# Nanobody substitutions against a mycobacterial NfeD-like protein

The target was the NfeD-like C-terminal domain-containing protein from Mycobacterium.

Target sequence: MSDALAIGCVGKLVVATRGDRGPGEVLVTVRGSKETFLAWSDDPLPKGSMVLVVETRGGRTVVVEPWNE

Starting nanobody, numbered sequentially rather than by an antibody scheme: DVQLVESGGGLVQPGGSLRLSCAASGFTLNDYHNGWFRQAPGKEREFIGAIQRGSSTAYYAVSEKGRFTISRDNSKNTLYLQMNSLRPEDTAVYYCAAIDKGYAGSLFRDADYWGQGTLVTVSS

Predicted structure:
């Protein structure tokens, strides 16, 4: 199963990101199943933020951007 | 009758540019999240980028950042994909998609509406 299926998914941060200081965690629904990934972002994003997955890095790690609805 | 129709695909030389269009009928694009995907033979469908409903801000998969630009002209109810610096690896069928409302999850893999696709071939 490829982590690439997460790219283009919107999820919610369950653990805040800290920019380049450390990842957070994002909860995403992929094909009907909830999955948690380690999440990196350019800027720190608080817990509860909605984010779009834009890249995968393997090891259940993704890069996210703020999804400002 | 809801419909998305892609156009503008074709044969282009490496380094060239191409603008794809996605015309919507039967609904208003701006009321939906809109996105572009592509699929090369033997590969999974790949997310290119998206525009949120009611927004002009586009988001891109990191691999496509800097070469591709997504825009929407609400007066024409049409989504665009401007592709620059094209490479043979960009050869694929390109699809536009729309998804209803504030869906949290797989926005564009589970999109409500898809176009039929338009073929882009990048070859010498």
């Amino acid at each position: 199963m490829s982590d690439a299926l997460a790219i283009g998914c919107v999820g919610k941060l369950v653990v805040a990101t800290r920019g380049d200081r450390g990842p957070g965690e994002v909860l995403v629904t992929v094909r009907g199943s909830k999955e948690t990934f380690l999440a990196w972002s350019d800027d720190p994003l608080p817990k509860g933020s909605m984010v779009l997955v834009v890249e995968t890095r393997g090891g259940r790690t993704v890069v996210v951007e703020p999804w400002n609805e | 009758d809801v419909q998305l129709v892609e156009s503008g695909g074709g044969l282009v030389q490496p380094g060239g540019s191409l603008r794809l269009s996605c015309a919507a009928s039967g609904f208003t694009l701006n009321d939906y999240h809109n996105g572009w995907f592509r699929q090369a033979p033997g590969k999974e469908r790949e997310f290119i980028g998206a525009i949120q409903r009611g927004s002009s801000t586009a988001y891109y998969a990191v691999s496509e950042k800097g070469r591709f630009t997504i825009s929407r002209d609400n007066s024409k109810n049409t989504l665009y994909l401007q592709m620059n610096s094209l490479r043979p690896e960009d050869t694929a069928v390109y699809y536009c998609a729309a998804i209803d409302k504030g869906y949290a999850g797989s926005l564009f893999r589970d999109a409500d509406y898809w176009g039929q696709g338009t073929l882009v071939t990048v070859s010498s």

All structures and binding effects here were computed, and only experiments could confirm them.

## 1. p.Gly102Leu and p.Leu107Ser

Together, p.Gly102Leu and p.Leu107Ser in CDR3 improved predicted binding over the start, and the mutant became the running best. Leu102 took over the packing against target Val10 and Trp67 that Leu107 had supplied, while Ser107 lay against target Cys9 and hydrogen-bonded to the Gly8 backbone.

Binder Ser106 and Phe108 gained main-chain hydrogen bonds to target Val10 and Gly8, respectively, and binder His33 bonded to target Glu69. Relocating the leucine may have let the loop settle along the target strand, though neither substitution was tested alone.

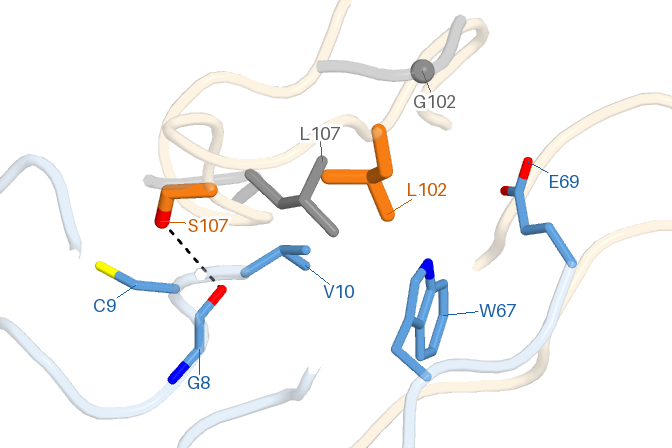
Substitutions p.Gly102Leu and p.Leu107Ser, with old side chains in gray, new ones in orange, and target Gly8, Cys9, Val10, Trp67 and Glu69 in blue. Throughout, dashed lines are the polar contacts of just the one model drawn; the discussion ignores those that don't recur across predictions.

## 2. p.Leu102Ser and p.Tyr103Val

The mutant carrying p.Leu102Ser and p.Tyr103Val scored far below the running best and was dropped. Ser102 offered target Trp67 a hydrogen bond in place of leucine's packing against Val10 and Trp67. Binder residue 103 only grazed target Val10 and Met50 in either form, so lost hydrophobic cover at 102 seemed the likelier cause, although it was not isolated.

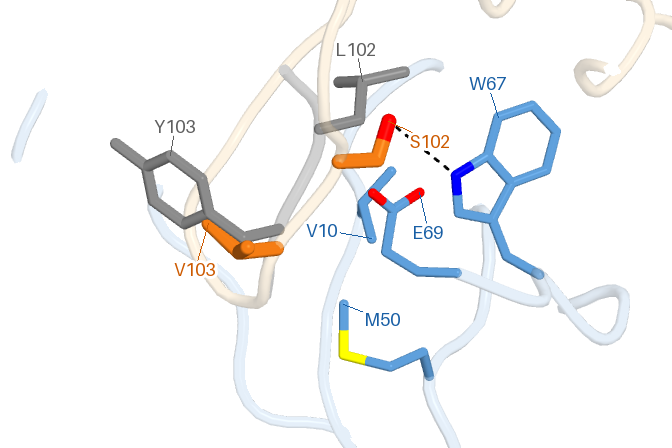
Substitutions p.Leu102Ser and p.Tyr103Val beside target Val10, Met50, Trp67 and Glu69.

## 3. p.Gly105Leu and p.Ser107Gly

Combining p.Gly105Leu with p.Ser107Gly greatly reduced predicted binding, and neither was kept. Binder residues 105 and 106 lost their main-chain hydrogen bonds to target Val10, and residue 107 lost its bond to target Gly8. Either added bulk at 105 or added flexibility at 107 could have unseated the loop.

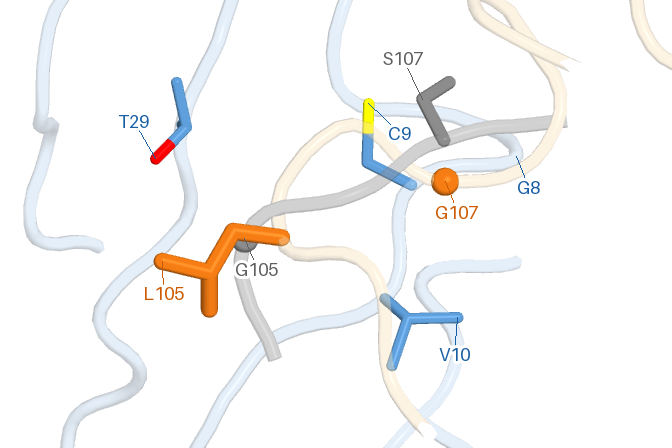
Substitutions p.Gly105Leu and p.Ser107Gly with target Gly8, Cys9, Val10 and Thr29.

## 4. p.Ser106Trp and p.Ser107Thr

With p.Ser106Trp and p.Ser107Thr, the mutant was inferior by the score and was set aside. The new residues preserved the contacts with target Gly8, Cys9 and Val10 but added none, and binder Phe108 came away from target Leu52. The larger side chains may have shifted the loop.

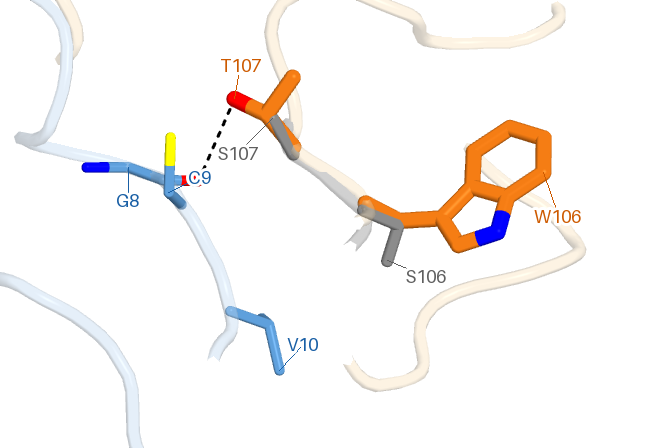
Substitutions p.Ser106Trp and p.Ser107Thr near target Gly8, Cys9 and Val10.

## 5. p.Ser106Gly

On its own, p.Ser106Gly greatly improved predicted binding and entered the running best. Glycine kept serine's main-chain hydrogen bond to target Val10, and the gains appeared nearby: the backbone of binder Leu102 bonded to target Trp67 and Glu69, and binder Tyr103 settled against target Met50. Glycine allows backbone angles that are costly for other residues, which may have been one way to ease the loop into place.

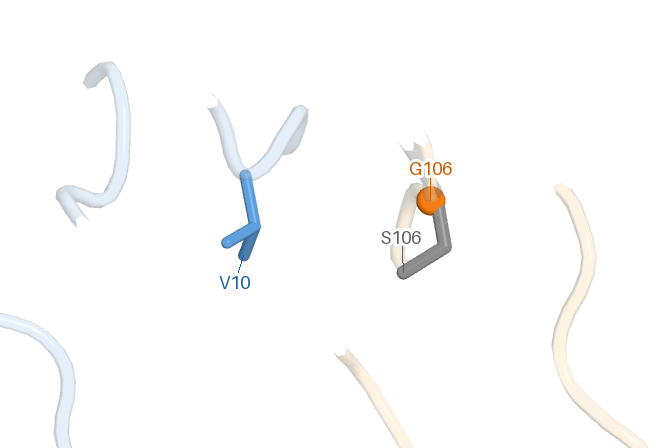
Substitution p.Ser106Gly next to target Val10.

## 6. p.Tyr59Trp

In CDR2, p.Tyr59Trp reduced predicted binding and was not retained. Tyrosine had rested against target Leu52, Glu65 and Trp67 and hydrogen-bonded to the Pro66 backbone. Tryptophan held only the Leu52 and Glu65 contacts, suggesting that its larger ring fitted this surface less well.

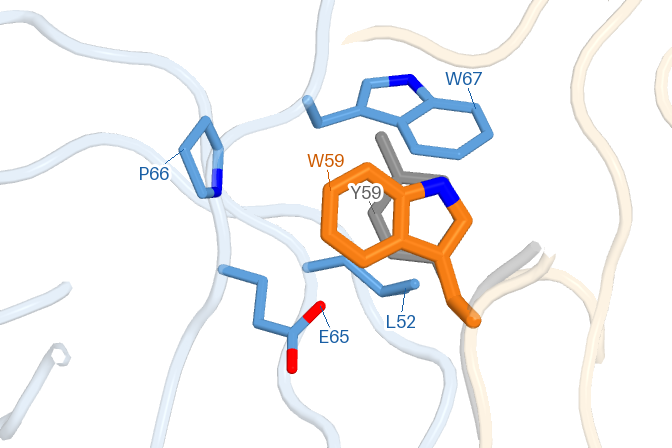
Substitution p.Tyr59Trp among target Leu52, Glu65, Pro66 and Trp67.

## 7. p.Tyr103Ile and p.Ala104Trp

The pair p.Tyr103Ile and p.Ala104Trp scored below the running best, which stood. Ile103 still met target Met50 and Glu69, while Trp104 added target Val10 to alanine's contacts with Gly11, Lys12 and Met50. Touching more of the target did not help, and the contacts left the decline unexplained.

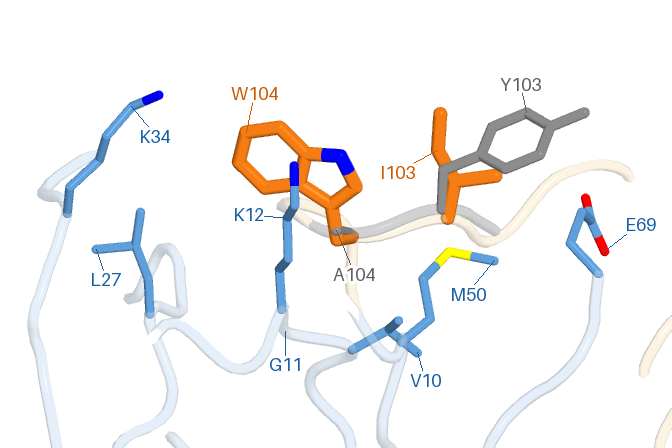
Substitutions p.Tyr103Ile and p.Ala104Trp with target residues including Val10, Gly11, Lys12, Met50 and Glu69.

## 8. p.Tyr59Leu and p.Arg109Gln

Introducing p.Tyr59Leu and p.Arg109Gln reduced predicted binding, so both were discarded. Leu59 kept tyrosine's packing partners but had no hydroxyl for the target Pro66 backbone. Gln109 gave up arginine's hydrogen bonds to the backbone of target Leu5 and Ile7, and binder Ser107 lost its bond to target Gly8. The cost could not be assigned to either substitution.

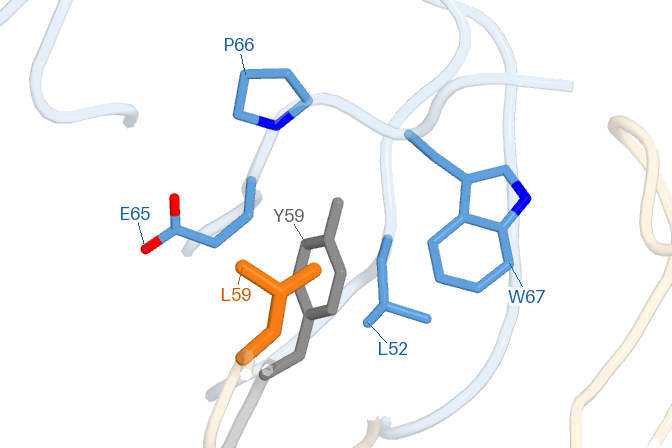
Substitution p.Tyr59Leu beside target Leu52, Glu65, Pro66 and Trp67.

## 9. p.Leu102Val

The p.Leu102Val mutant was far inferior by the score, and leucine stayed. Valine still touched target Val10 but lost the packing against Trp67 and the backbone-mediated bonds to Trp67 and Glu69. Neighbouring binder residues Tyr103 and Ala104 also shed contacts. Hydrophobicity alone was apparently not enough, and leucine's extra reach probably let it bridge Val10 and Trp67.

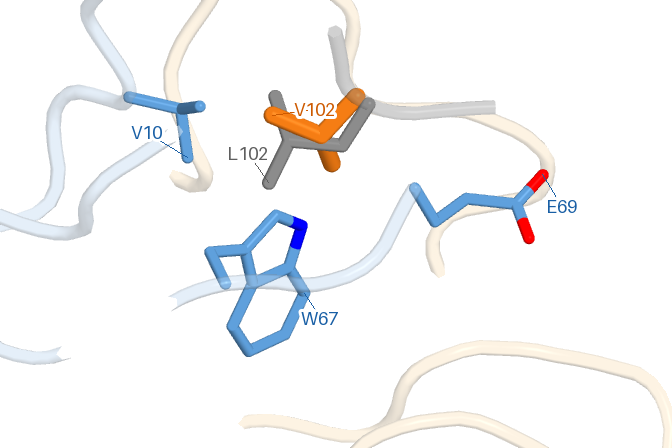
Substitution p.Leu102Val with target Val10, Trp67 and Glu69.

## 10. p.Tyr59Phe

After p.Tyr59Phe, predicted binding was reduced, and the running best kept tyrosine. The ring remained against target Leu52 and Trp67, but the Pro66 hydrogen bond and the Glu65 contact disappeared. In this background, the hydroxyl may have helped to position the ring.

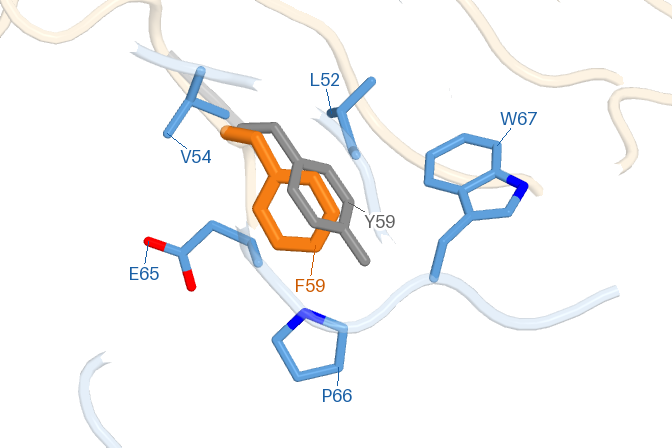
Substitution p.Tyr59Phe near target Leu52, Val54, Glu65, Pro66 and Trp67.

## 11. p.Ser107Trp

The p.Ser107Trp mutant scored far below the running best and went no further. A hydrogen bond to target Gly8 survived, but contact with Cys9 did not. Binder His33 and Arg53 lost their polar links to target Glu69, and binder Leu102 lost its bond to target Trp67. Such scattered losses suggested that the bulky indole had displaced the binder.

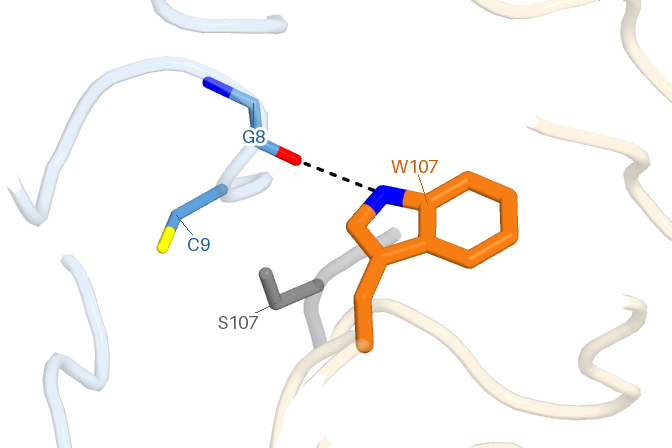
Substitution p.Ser107Trp alongside target Gly8 and Cys9.

## 12. p.Ala104Leu

Substitution p.Ala104Leu sharply reduced predicted binding and was rejected. Leucine stayed against target Gly11 and Lys12, but both it and binder Tyr103 lost contact with target Met50. Alanine's small methyl group probably allowed a closer fit here.

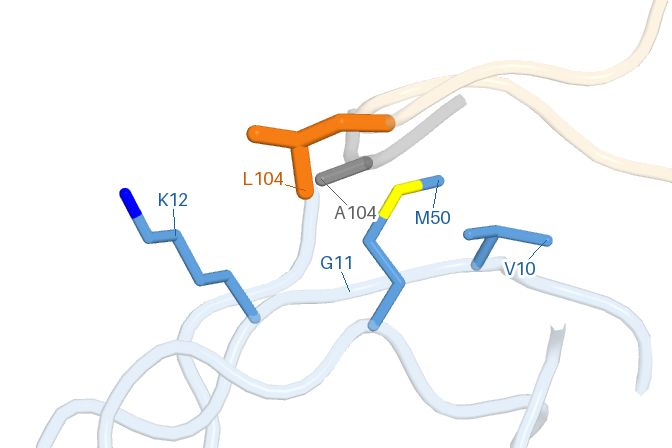
Substitution p.Ala104Leu with target Val10, Gly11, Lys12 and Met50.

## 13. p.Arg53Ser and p.Gly106Arg

With p.Arg53Ser and p.Gly106Arg, predicted binding was essentially unchanged, and the pair was not adopted. Ser53 gave up a salt bridge to target Glu69, while Arg106 maintained the main-chain bond to target Val10. Unless opposing effects cancelled, the salt bridge was dispensable and position 106 did not strictly need glycine or even a small residue.

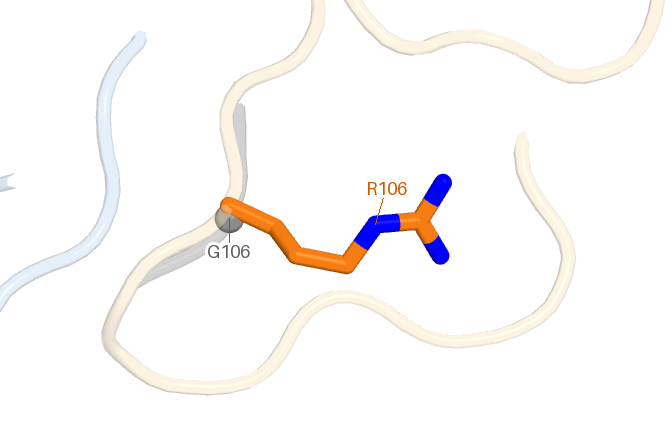
Substitution p.Gly106Arg, with no target residue near enough to be drawn.

## 14. p.Gln52Ile

The CDR2 substitution p.Gln52Ile was far inferior by the score, so glutamine remained. Isoleucine still leaned on target Trp67 but could not replace the amide's hydrogen bond to the Asn68 backbone. Binder Leu102 also lost its backbone bond to target Glu69, so glutamine may have held the target's terminal loop in place for CDR3.

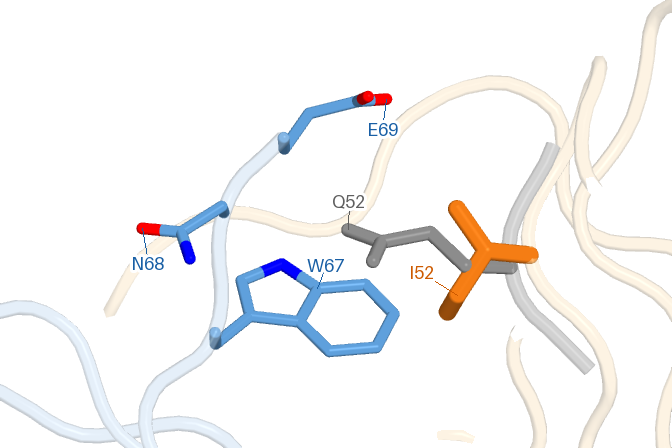
Substitution p.Gln52Ile beside target Trp67, Asn68 and Glu69.

## 15. p.Ala58Thr

The p.Ala58Thr mutant scored above the running best and replaced it. Neither alanine nor threonine at this CDR2 position made lasting contact with the target, so the contacts did not explain the gain. An indirect effect on the neighbouring binder Tyr59 was possible but not shown.

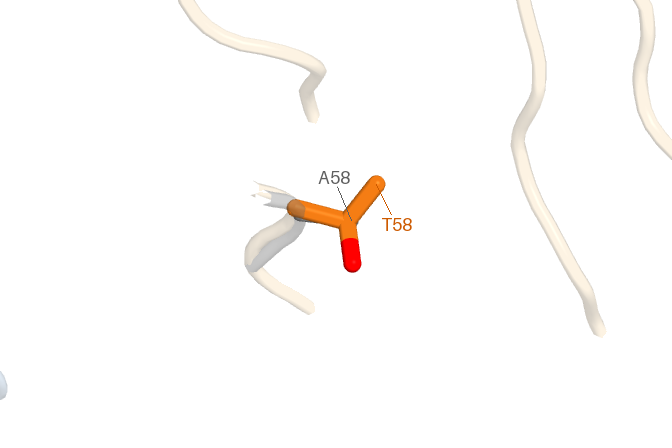
Substitution p.Ala58Thr, with no target residue within drawing range.

## 16. p.Tyr59Phe

Repeated with Thr58 present, p.Tyr59Phe left predicted binding about unchanged and was not carried forward. Phenylalanine again lacked the bond to target Pro66, but this time it kept Glu65 as well as Leu52 and Trp67. The hydroxyl's value therefore seemed to depend on the background.

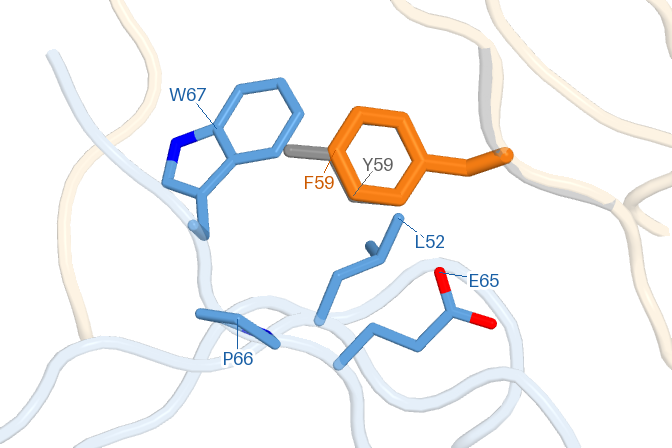
Substitution p.Tyr59Phe among target Leu52, Glu65, Pro66 and Trp67.

## 17. p.Arg53Tyr

Substitution p.Arg53Tyr was inferior by the score and was dropped. In this background Arg53 only brushed target Glu69, as did tyrosine. Binder His33, however, lost its packing against that glutamate, hinting that the ring disturbed its surroundings.

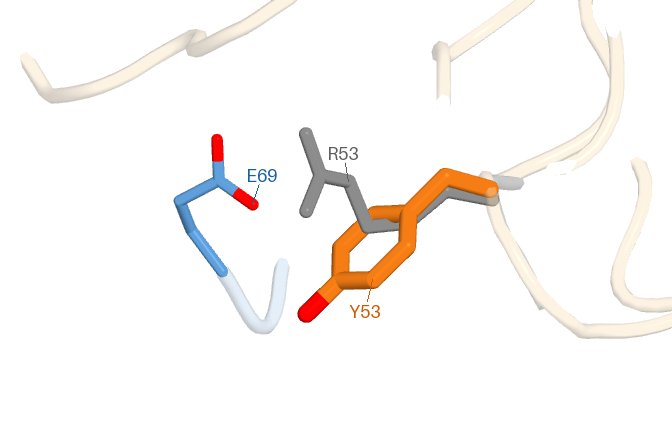
Substitution p.Arg53Tyr near target Glu69.

## 18. p.Arg109Phe

The p.Arg109Phe mutant scored about level with the running best, which was retained. Arginine's hydrogen bonds to the backbone of target Leu5 and Ile7 gave way to glancing contact, and binder Ser107 lost its bond to target Gly8. These bonds apparently contributed little on balance.

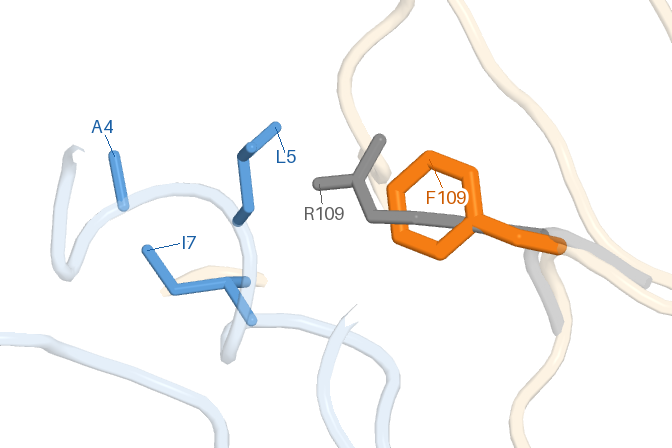
Substitution p.Arg109Phe with target Ala4, Leu5 and Ile7.

## 19. p.Ser107Phe

With p.Ser107Phe, predicted binding was greatly reduced, and serine stayed. Phenylalanine pressed against target Gly8 and Cys9 without serine's hydrogen bond. Binder Ala104 came away from target Gly11 and Lys12, and binder Arg109 stopped packing against target Leu5. Because mutant 18 had tolerated losing the Gly8 bond, crowding was the more plausible cause.

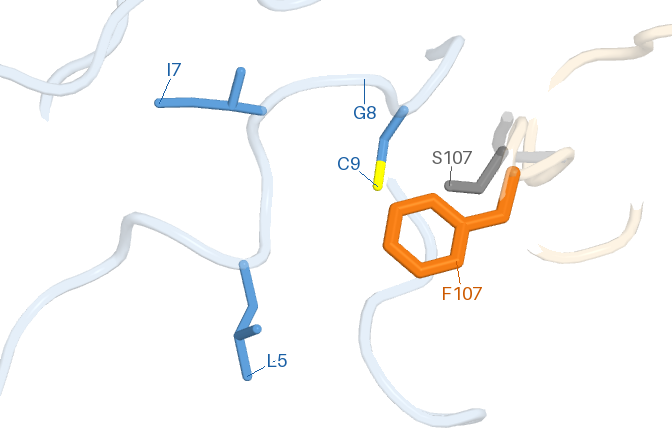
Substitution p.Ser107Phe beside target Leu5, Ile7, Gly8 and Cys9.

## The best design and what the predictions favored

Mutant 15 was the overall best, carrying p.Ala58Thr, p.Gly102Leu, p.Ser106Gly and p.Leu107Ser. It scored far above the start, and its interface was modelled with confidence.

Final sequence: DVQLVESGGGLVQPGGSLRLSCAASGFTLNDYHNGWFRQAPGKEREFIGAIQRGSSTTYYAVSEKGRFTISRDNSKNTLYLQMNSLRPEDTAVYYCAAIDKLYAGGSFRDADYWGQGTLVTVSS

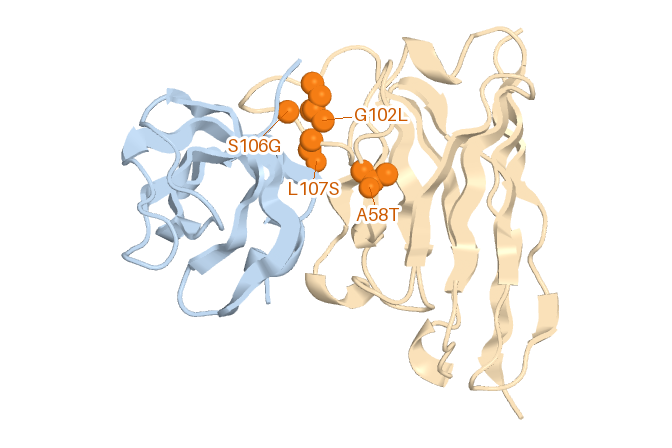
The whole final complex, with the target in pale blue, the binder in pale orange, and side chains that differ from the start as orange spheres.

The predictions favored a CDR3 lying close along the target strand from Gly8 to Lys12, held by main-chain hydrogen bonds from binder residues 105, 106 and 108. They favored leucine at 102, long enough to span target Val10 and Trp67, and small residues at 104 and 107. Glycine at 106 was much superior to serine, although arginine was tolerated in a double mutant. Gly105 also appeared useful but was never changed alone.

Around target Trp67, the preferred binder residues were a hydrogen-bonding glutamine at 52 and tyrosine at 59, with phenylalanine comparable once the favorable Thr58 was present. Binder His33, Glu44, Phe47, Val62 and Phe108 also met the target but were not varied, while Arg109 appeared replaceable.

The predictions disfavored bulk at binder positions 104 and 107, a shorter side chain at 102, isoleucine at 52, tyrosine at 53 and tryptophan at 59. Overall, they rewarded close backbone pairing and a well-placed hydrophobic side chain over added size.